Nanobody substitutions against creatinine amidohydrolase

The target is creatinine amidohydrolase from Actinomycetes.

Target sequence: MTGRNFGQLTALETSRLTPESILCLPIGSFEQHGPHLPLHTDAVIAEQFSARIVERYGDDFDLWQLPTLPYGLSLEHSWSAGTISLTTNTLSTLLRAVVAAYTRSVPARNLLIVNGHGGNRGILEAVLYELRRDCGVNACVLHPSSLSTAKIQTSLPEIHAGMRETSVMLALSPADVHIDRIPESFTEADLRRESIRDYILDRGVTWPWTSRDAEISSLGIMGSDPRGATSEIGEAIIESALNYCPPVLERLLKQEEFRST

Starting nanobody, numbered sequentially along the chain: EVQLQESGGGLVQAGGSLRLSCAASGSTISNKFLGWYRQAPGKQREVVAVILRSGYTVYVDSVKGRFTISRDNAKNTVYLQMNSLKPEDTAVYYCNVFIRRGGAYTEWGKGTLVTVSS

Folding the sequences together gives this model.
């Protein structure tokens, strides 16, 4: 029997979906991740974490993995060759169109967006209201790194391509990680914790920042030295997030009592 | 339909153990998705442990290695064995069952208070 990967179904097999089914939509981004991680890092994280949710919980919650959306909002990295960013208008239009098409094609009305990229947060969270209103779906956005409560010792806040994200990639896609491409001269010593807190971490003011800023980024890396990353750290982060999924899935399916508001 | 009643809470010193029970009536809990949640004063209810329909068990980080969820289908009861208790474990503990038949819903017990003194 075909598994719970929606793209692998034949057309007649889509009859397995019901109104109570949950569509899992992974979304990443296509952006620089320092010298050691691939451009599609966020898409790999979103796809592989979503696949782990479906593997563990698919039978209990009737989960179906959709094809990954590999492009997101990456303007904070647009200085770098290889970064491919959508605009907010294009991403919003794409999401609405894809979700509307699914609701015309299959009976499922529950949507779990699995977000692999911090730059997507604002637009994804805003678009939930339009998806609910215009497509009639119960939806939420899950951010795997934020759902995790794993305690990882780091020297800096982990924003992009640092030890934390590199560890997650070592667990999910080790062949994509190239630690040896980090120059021996790399150092995080010149990065300013106060600048990271002031420009990126919410202190009541939101600033447009760039990973080109030498106060917050070295070689496009914004966080602790990736050379400290291990697959064991990555698995701990992932497992912690997975363990917190059940109440999210339960709440998603029960949102019907709030649809009229 | 399914009615759930927790028992086994009480006062215990840090490092001690308690076993919570959740007796179900009105329907069997076999092959059901079951959980234990807790709510500390001033906080939101949070997941502690779940047992999937397959029997696979899931624990949040703060209790992994100390707590064990199990079920006894013959007694229609789910358990939470709590060892090495800490003051941070003080909460009202609720069991639940998640049901997908005829729309999704969760049935909750009334809760049992666990107080862990230092």
């Amino acid at each position: 029997m075909t598994g719970r990967n929606f793209g692998q179904l034949t057309a007649l097999e889509t009859s397995r979906l019901t109104p109570e089914s949950i569509l899992c939509l992974p979304i990443g981004s296509f952006e620089q991740h320092g010298p050691h991680l691939p451009l599609h890092t966020d898409a790999v994280i979103a796809e592989q974490f979503s696949a782990r949710i479906v593997e563990r919980y698919g039978d209990d919650f009737d989960l179906w993995q959709l094809p990954t959306l590999p492009y997101g909002l990456s303007l904070e990295h647009s200085w770098s060759a290889g970064t491919i960013s959508l605009t907010t208008n294009t991403l919003s239009t794409l999401l609405r169109a894809v979700v509307a098409a699914y609701t015309r094609s299959v009976p499922a009305r529950n949507l779990l967006i699995v977000n692999g990229h911090g730059g997507n947060r604002g637009i994804l969270e805003a678009v939930l209201y339009e998806l609910r209103r215009d497509c009639g779906v119960n939806a939420c956005v899950l951010h795997p790194s934020s759902l995790s409560t794993a305690k990882i010792q780091t020297s800096l806040p982990e924003i992009h391509a640092g030890m934390r994200e590199t560890s997650v990639m070592l667990a999910l896609s080790p062949a994509d990680v190239h630690i040896d491409r980090i120059p021996e001269s790399f150092t995080e010593a010149d990065l300013r914790r106060e600048s990271i807190r002031d420009y990126i971490l919410d202190r009541g003011v939101t600033w447009p920042w760039t990973s080109r800023d030498a106060e917050i980024s070295s070689l496009g890396i914004m966080g602790s030295d990736p050379r400290g990353a291990t697959s064991e750290i990555g698995e701990a982060i992932i497992e912690s997030a997975l363990n917190y999924c059940p109440p999210v899935l339960e709440r998603l399916l029960k949102q019907e009592e709030f649809r009229s508001t | 339909e399914v009615q759930l009643q927790e028992s086994g809470g009480g006062l215990v010193q840090a490092g001690g153990s308690l076993r919570l029970s959740c007796a179900a009536s009105g329907s069997t809990i076999s092959n059901k998705f079951l959980g234990w949640y807790r709510q500390a004063p001033g906080k939101q209810r949070e997941v502690v442990a779940v047992i999937l329909r397959s029997g696979y068990t899931v624990y949040v980080d703060s209790v992994k290695g100390r707590f064990t969820i199990s079920r006894d289908n013959a007694k229609n009861t789910v358990y939470l064995q709590m060892n090495s208790l800490k003051p941070e474990d003080t909460a009202v503990y609720y069991c639940n069952v998640f049901i997908r038949r005829g729309g999704a819903y969760t049935e909750w017990g009334k809760g049992t208070l666990v107080t862990v003194s230092s």

All structures here are models, and every effect on binding is predicted from them rather than measured.

Round 1 makes Y59F+R100K, giving a poorer predicted binder than the start. Binder position 59, in CDR2, hydrogen-bonds to target N243 through its backbone, and phenylalanine keeps that bond. In CDR3, R100 hydrogen-bonds to the backbone of target D60 and rests against target F61, whereas lysine only grazes the area. Binder D61 also loses its bond to the backbone of target A150. Losing arginine's broad, bond-donating tip may matter, but the substitutions are not tested separately. The start remains the running best.

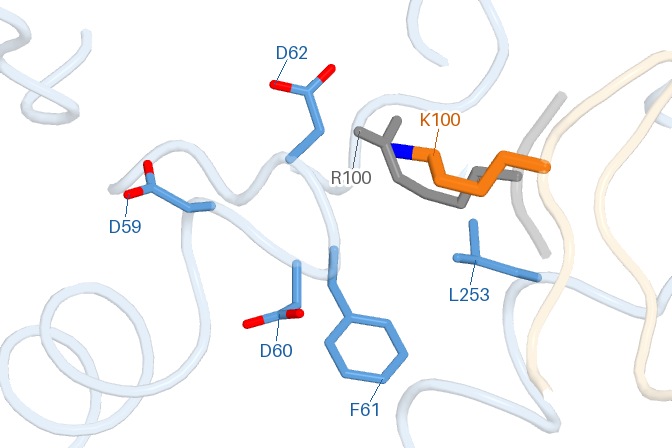
R100K near target D59, D60, F61, D62 and L253, with the old side chain gray, the new one orange and target residues blue. Each close-up shows one of several predicted models, with close polar atoms joined by dashes; the text counts only contacts that most of the models share.

Round 2 tries R53L, which is expected to reduce affinity sharply. R53, in CDR2, forms a salt bridge with target D60, lies against it, and hydrogen-bonds to the backbone of target D59. Its own backbone also bonds to D60. With leucine, the model finds no reliable binding arrangement. This acidic patch probably needs a long, positive hydrogen-bond donor, which leucine cannot supply.

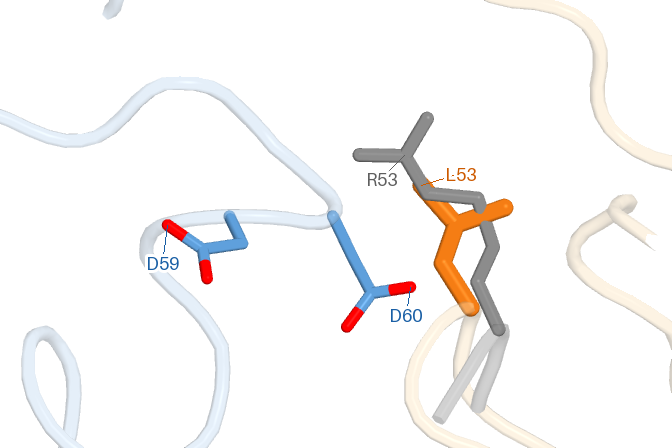
R53L beside target D59 and D60.

In round 3, L52Y+Y59R yields a much poorer predicted binder. L52, in CDR2, nestles against R56, Y57 and D60 on a target helix, while binder Y59 makes the backbone bond to target N243. The variant cannot be placed with confidence, so its contacts are unknown. Tyrosine may be too bulky for the leucine's space, though the arginine could also be responsible.

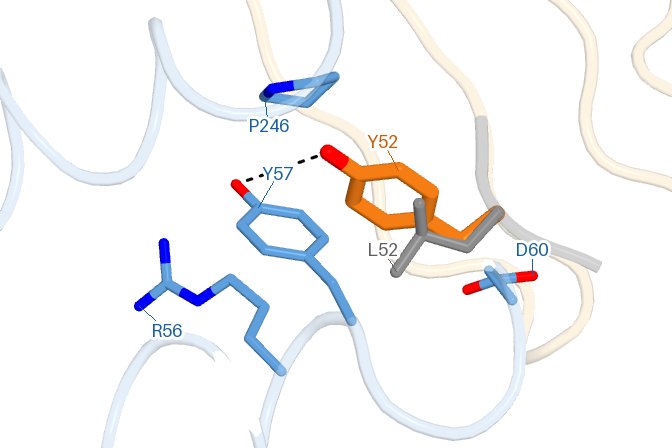
L52Y among target R56, Y57, D60 and P246.

Round 4 combines L52K+R53V+F98Y, and predicted affinity falls steeply. No dependable complex emerges. The substitutions put a charge in place of L52, remove R53's polar grip on target D59 and D60, and add a hydroxyl to F98, a CDR3 residue that meets target F61, E250 and L253. Given round 2, valine at 53 is a reasonable suspect, but it is not isolated.

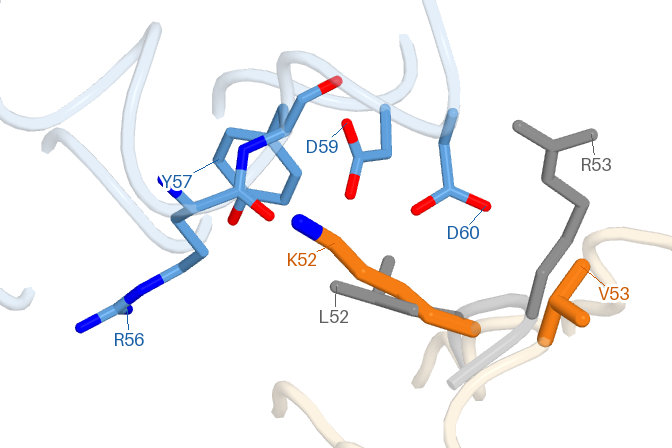
L52K and R53V, laid onto the earlier design's pose, near target R56, Y57, D59 and D60.

Round 5, F98K+G103N, is expected to reduce affinity greatly. Binder F98 covers the greasy side chains of target F61 and L253, while G103 in CDR3 only brushes target E20. The variant's position on the target is uncertain. Burying a lysine against nonpolar groups is usually costly, and replacing glycine can restrict a loop, so either could contribute.

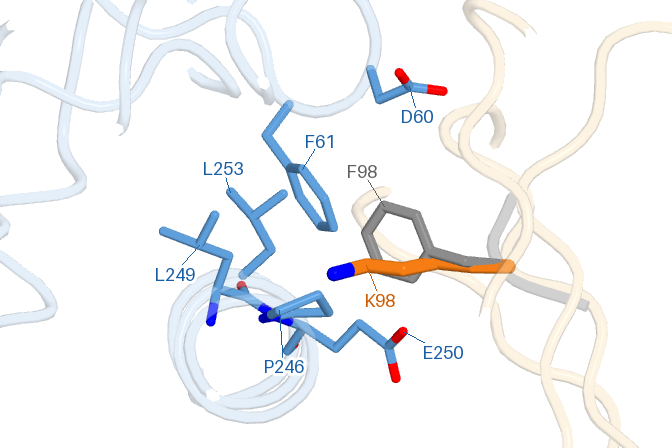
F98K, laid onto the earlier design's pose, with target D60, F61, P246, L249, E250 and L253.

With V58K+A104W, round 6 produces a far poorer predicted binder. V58 in CDR2 sits against target Y57 and N243, and A104 in CDR3 against target L253. Both are small residues in direct contact, and both replacements are much larger. Crowding is a plausible cause, although no trustworthy model of the complex is available to show it.

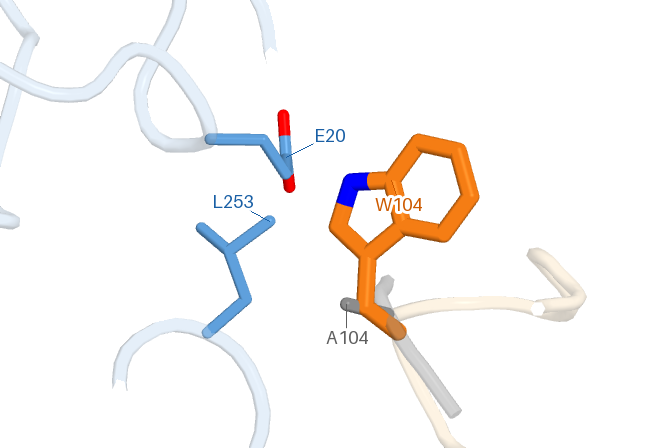
A104W, laid onto the earlier design's pose, near target E20 and L253.

Round 7 makes Y105P, and the expected loss of affinity is large. Y105, in CDR3, has only a glancing contact with target K254, yet the proline variant finds no convincing placement. Contacts do not explain this. Proline restricts the backbone and lacks an amide hydrogen, so it may distort the loop that presents the neighboring residues.

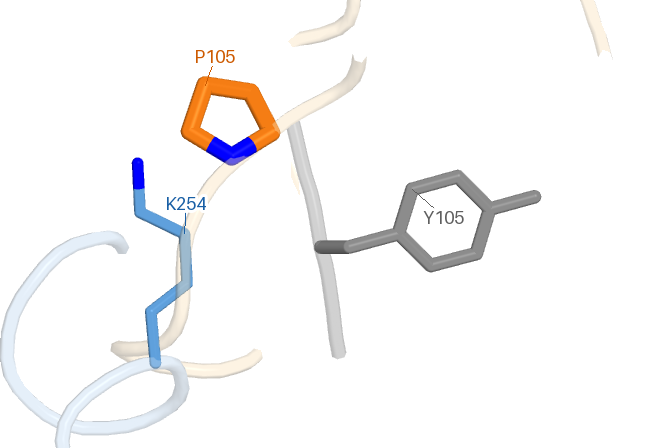
Y105P, laid onto the earlier design's pose, beside target K254.

Round 8 tests V50G+F98Y+G103Y, a much poorer predicted binder. Glycine removes the CDR2 side chain that rests on target P246, tyrosine at 98 brings a hydroxyl toward target F61 and L253, and tyrosine at 103 replaces a flexible glycine near target E20. The modelled binding mode is unreliable, and the blame cannot be divided. The running best is still the start.

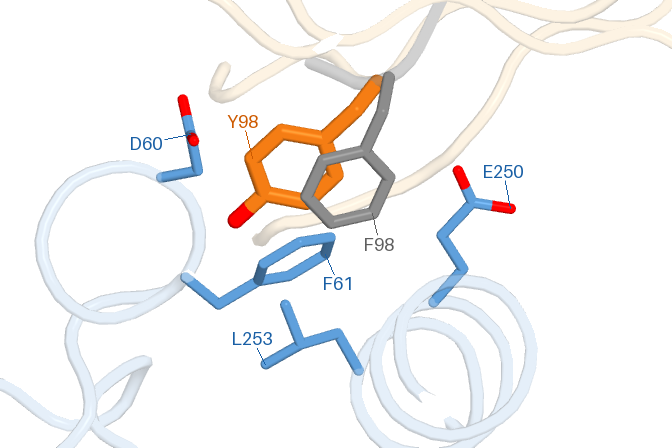
F98Y with target D60, F61, E250 and L253.

Round 9 introduces K32F+V58N+F98L, which is expected to enhance affinity. Where binder V58 only leaned against target Y57 and N243, asparagine hydrogen-bonds to target R56 and Y57 and still touches N243. Its compact amide seems well suited to these polar neighbors. L98 keeps the contact with target F61 but gives up E250 and L253. Position 32, in CDR1, has no lasting target contact before or after.

Elsewhere, binder N96 gains a hydrogen bond to target E250, binder F33 reaches target Y57, and binder A104 reaches target E20, while binder R100 loses its bond to the target D60 backbone. The credit belongs to the three substitutions as a group, and all are carried into the new running best.

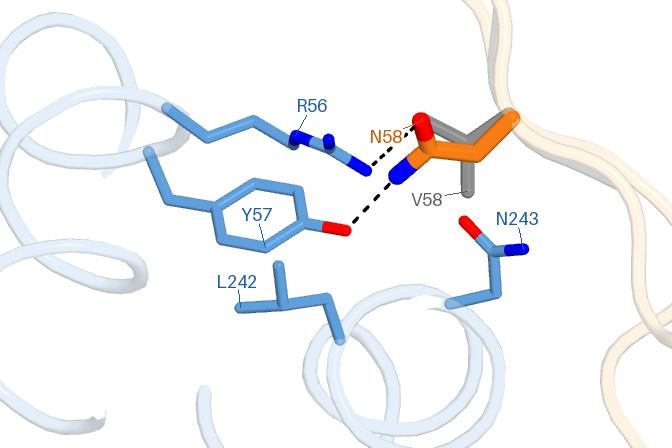
V58N among target R56, Y57, L242 and N243.

In round 10, F33M gives a better predicted binder. The ring of F33, in CDR1, touches target Y57, D60, F61 and P246. Methionine keeps D60 and F61, leaves the other two, and reaches E250. A flexible nonpolar chain may fit between these helices more comfortably than a rigid ring. The gain comes even though binder R53 loses its salt bridge to target D60, suggesting that this bridge is dispensable. M33 joins the running best.

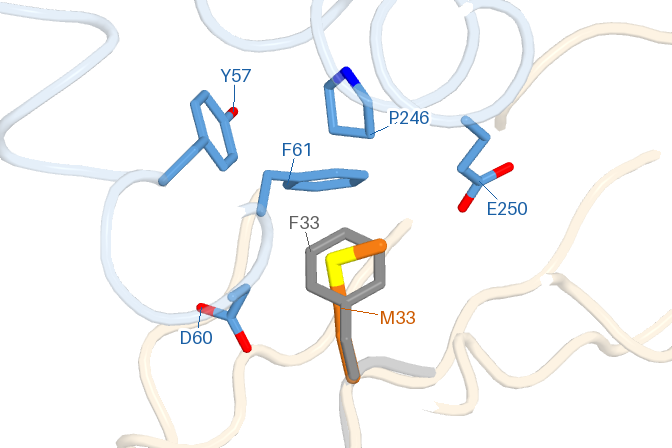
F33M with target Y57, D60, F61, P246 and E250.

Round 11 applies Y56D+T106V, and predicted affinity rises. In the running best, binder Y56 of CDR2 stacks against target R56 and hydrogen-bonds to it, whereas aspartate makes no persistent contact. In CDR3, valine lies against target E250 just as threonine does. Binder N58 also slips away from target N243. The contacts do not account for the gain, though longer-range attraction between the aspartate and target R56 is conceivable. Both substitutions are carried forward.

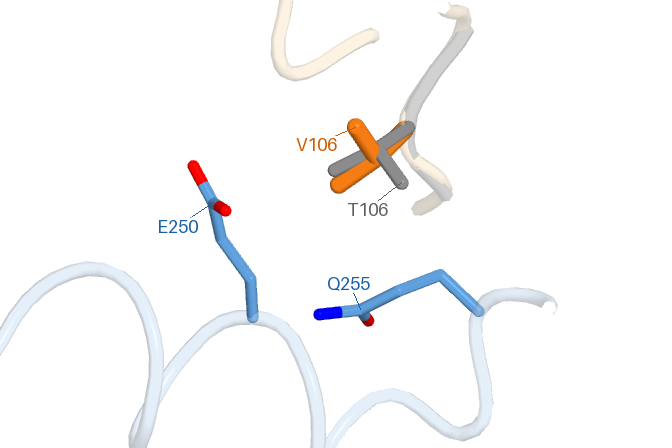
T106V near target E250 and Q255.

Round 12, T28S+N31G+R53K, leaves predicted affinity essentially unchanged. Binder positions 28 and 31, in CDR1, stay clear of the target in both designs. K53 preserves arginine's hydrogen bonds to target D59 and D60 and lies against both residues, while binder R100 gains a salt bridge to target D62. Set beside round 2, this suggests that position 53 needs length and a positive donor group, which lysine also offers. The running best is unchanged.

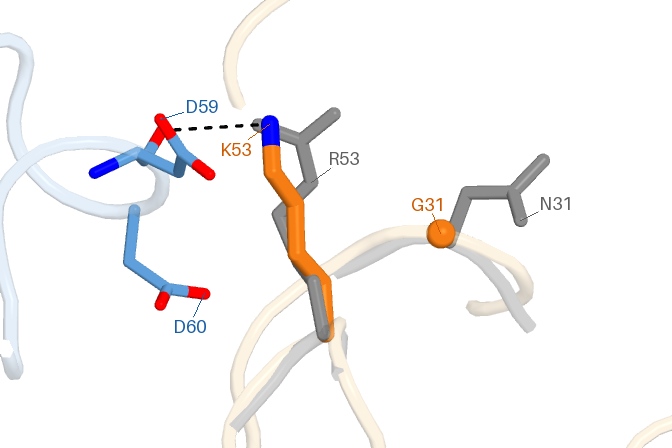
R53K and N31G, shown with target D59 and D60.

Round 13 makes L52W+L98P+R100L, which is expected to reduce affinity substantially. Binder W52 extends leucine's contacts with target Y57 and D60 to F61 and P246. P98 loses hold of target F61, and L100 settles against that ring, which arginine was only skimming. The nanobody also binds in a different orientation in the model. The bulky tryptophan or a proline-distorted CDR3 may displace it, so a residue touching more of the target need not mean a better fit.

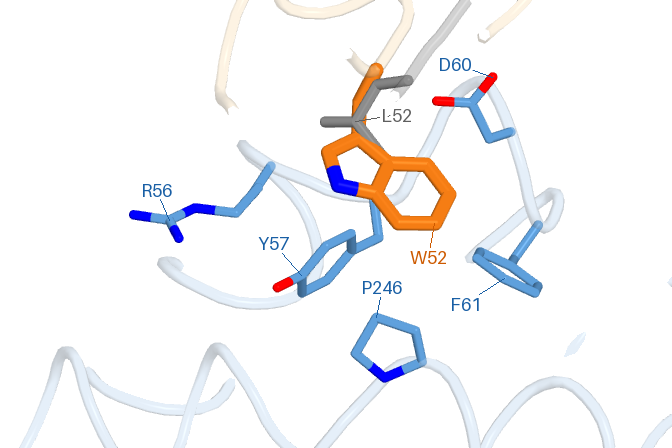
L52W among target R56, Y57, D60, F61 and P246.

Round 14 brings Y59T+L98N+G103Y, and the result is a far poorer predicted binder. The contacts change little. Binder T59 retains the backbone bond to target N243, N98 still meets target F61, and Y103 only brushes target E20, as glycine does. Binder A104, however, loses target L253. A polar amide is probably a poor partner for the F61 ring, and tyrosine at 103 may reshape CDR3, but neither idea is tested alone.

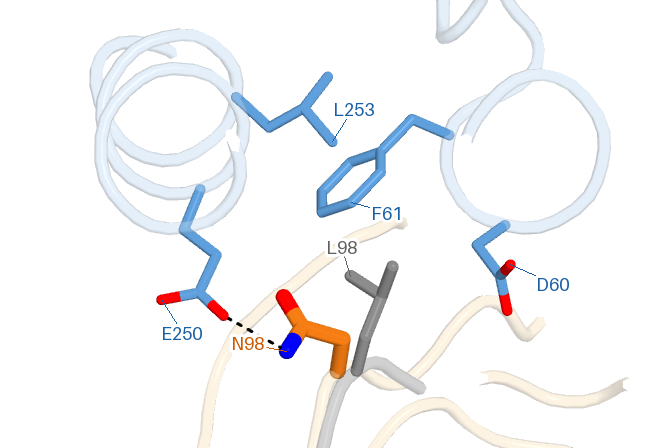
L98N with target D60, F61, E250 and L253.

In round 15, V50W+R100L+A104G is expected to reduce affinity markedly. Binder W50 keeps valine's contact with target P246 and adds E250, and L100 rests on target F61. G104 lacks the methyl group with which alanine meets target E20 and L253. Binder M33 gains target P246 and the G103 backbone bonds to target E20, but binder D61 loses its bond to target A150. The new contacts evidently do not compensate, perhaps because tryptophan crowds the interface or glycine loosens the loop.

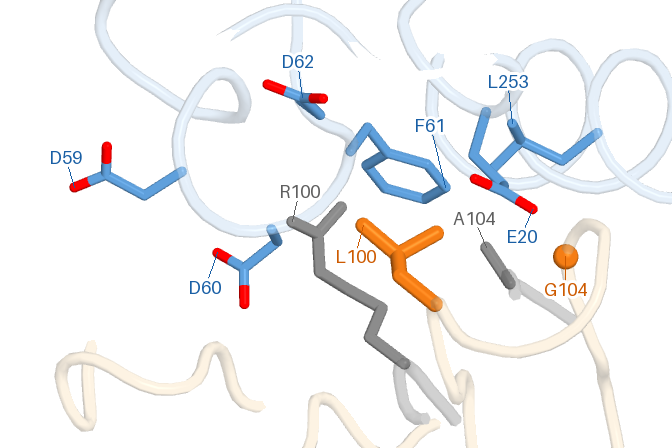
R100L and A104G with target E20, D59, D60, F61, D62 and L253.

Round 16 tests N58W, which makes a much poorer predicted binder. Binder N58 hydrogen-bonds to target Y57, and with tryptophan the model no longer settles on a credible complex. Valine is accommodated here without that bond, so bulk is a likelier cause than the lost bond alone. The failure of the lysine variant in round 6 is consistent with this.

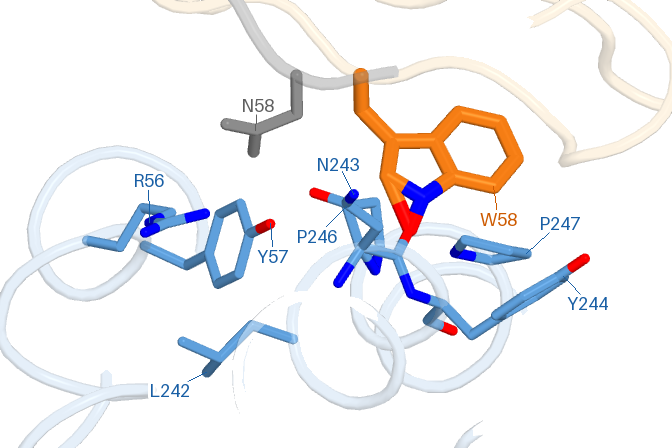
N58W with target R56, Y57, L242, N243, Y244, P246 and P247.

The best design overall is the one from round 11, carrying K32F+F33M+Y56D+V58N+F98L+T106V. It is a far better predicted binder than the start, and its interface is modelled with confidence.

Final sequence: EVQLQESGGGLVQAGGSLRLSCAASGSTISNFMLGWYRQAPGKQREVVAVILRSGDTNYVDSVKGRFTISRDNAKNTVYLQMNSLKPEDTAVYYCNVLIRRGGAYVEWGKGTLVTVSS

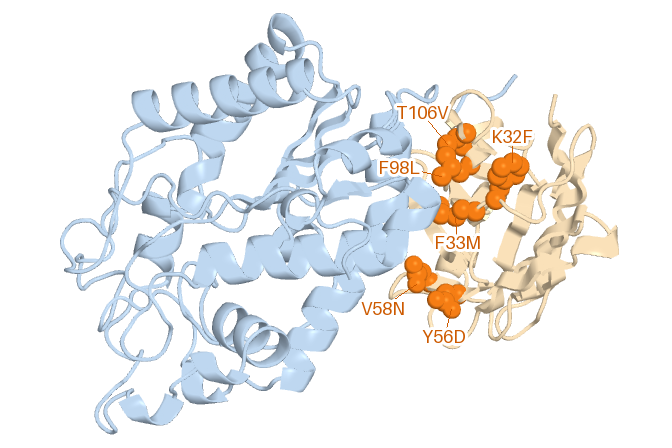
The whole final complex, with the target pale blue, the binder pale orange, and side chains that differ from the start as orange spheres.

Against the target's helical stretch from R56 to F61, the predictions favor a long, positive residue at binder position 53, arginine or lysine, bonding to target D59 and D60. They favor a compact residue at 58, with asparagine bonding to target Y57. Around target Y57, D60 and F61 they favor moderately sized nonpolar side chains: methionine at 33 and leucine at 52 and 98, although the evidence for the leucines comes from combined substitutions.

Along the target's helical stretch from S240 to L253, the favored design keeps binder V47, V50 and V60 against target Y244, P246 and P247, with A104 against target L253 and V106 against target E250. Binder Y37 and N96 hydrogen-bond to target E250, the backbone of binder Y59 to target N243, and binder D61 to target T149, A150 and S240. The framework residues 37, 47, 60 and 61 are never varied, so their importance rests on modelled contacts alone.

The predictions most directly disfavor leucine at binder position 53, tryptophan at 58 and proline at 105. Less certainly, they argue against large rings at 50, 52, 103 and 104, glycine at 50 or 104, and polar residues or proline at 98. Overall, they favor modest side chains that fit closely, with hydrogen-bonding groups placed where the target offers a partner.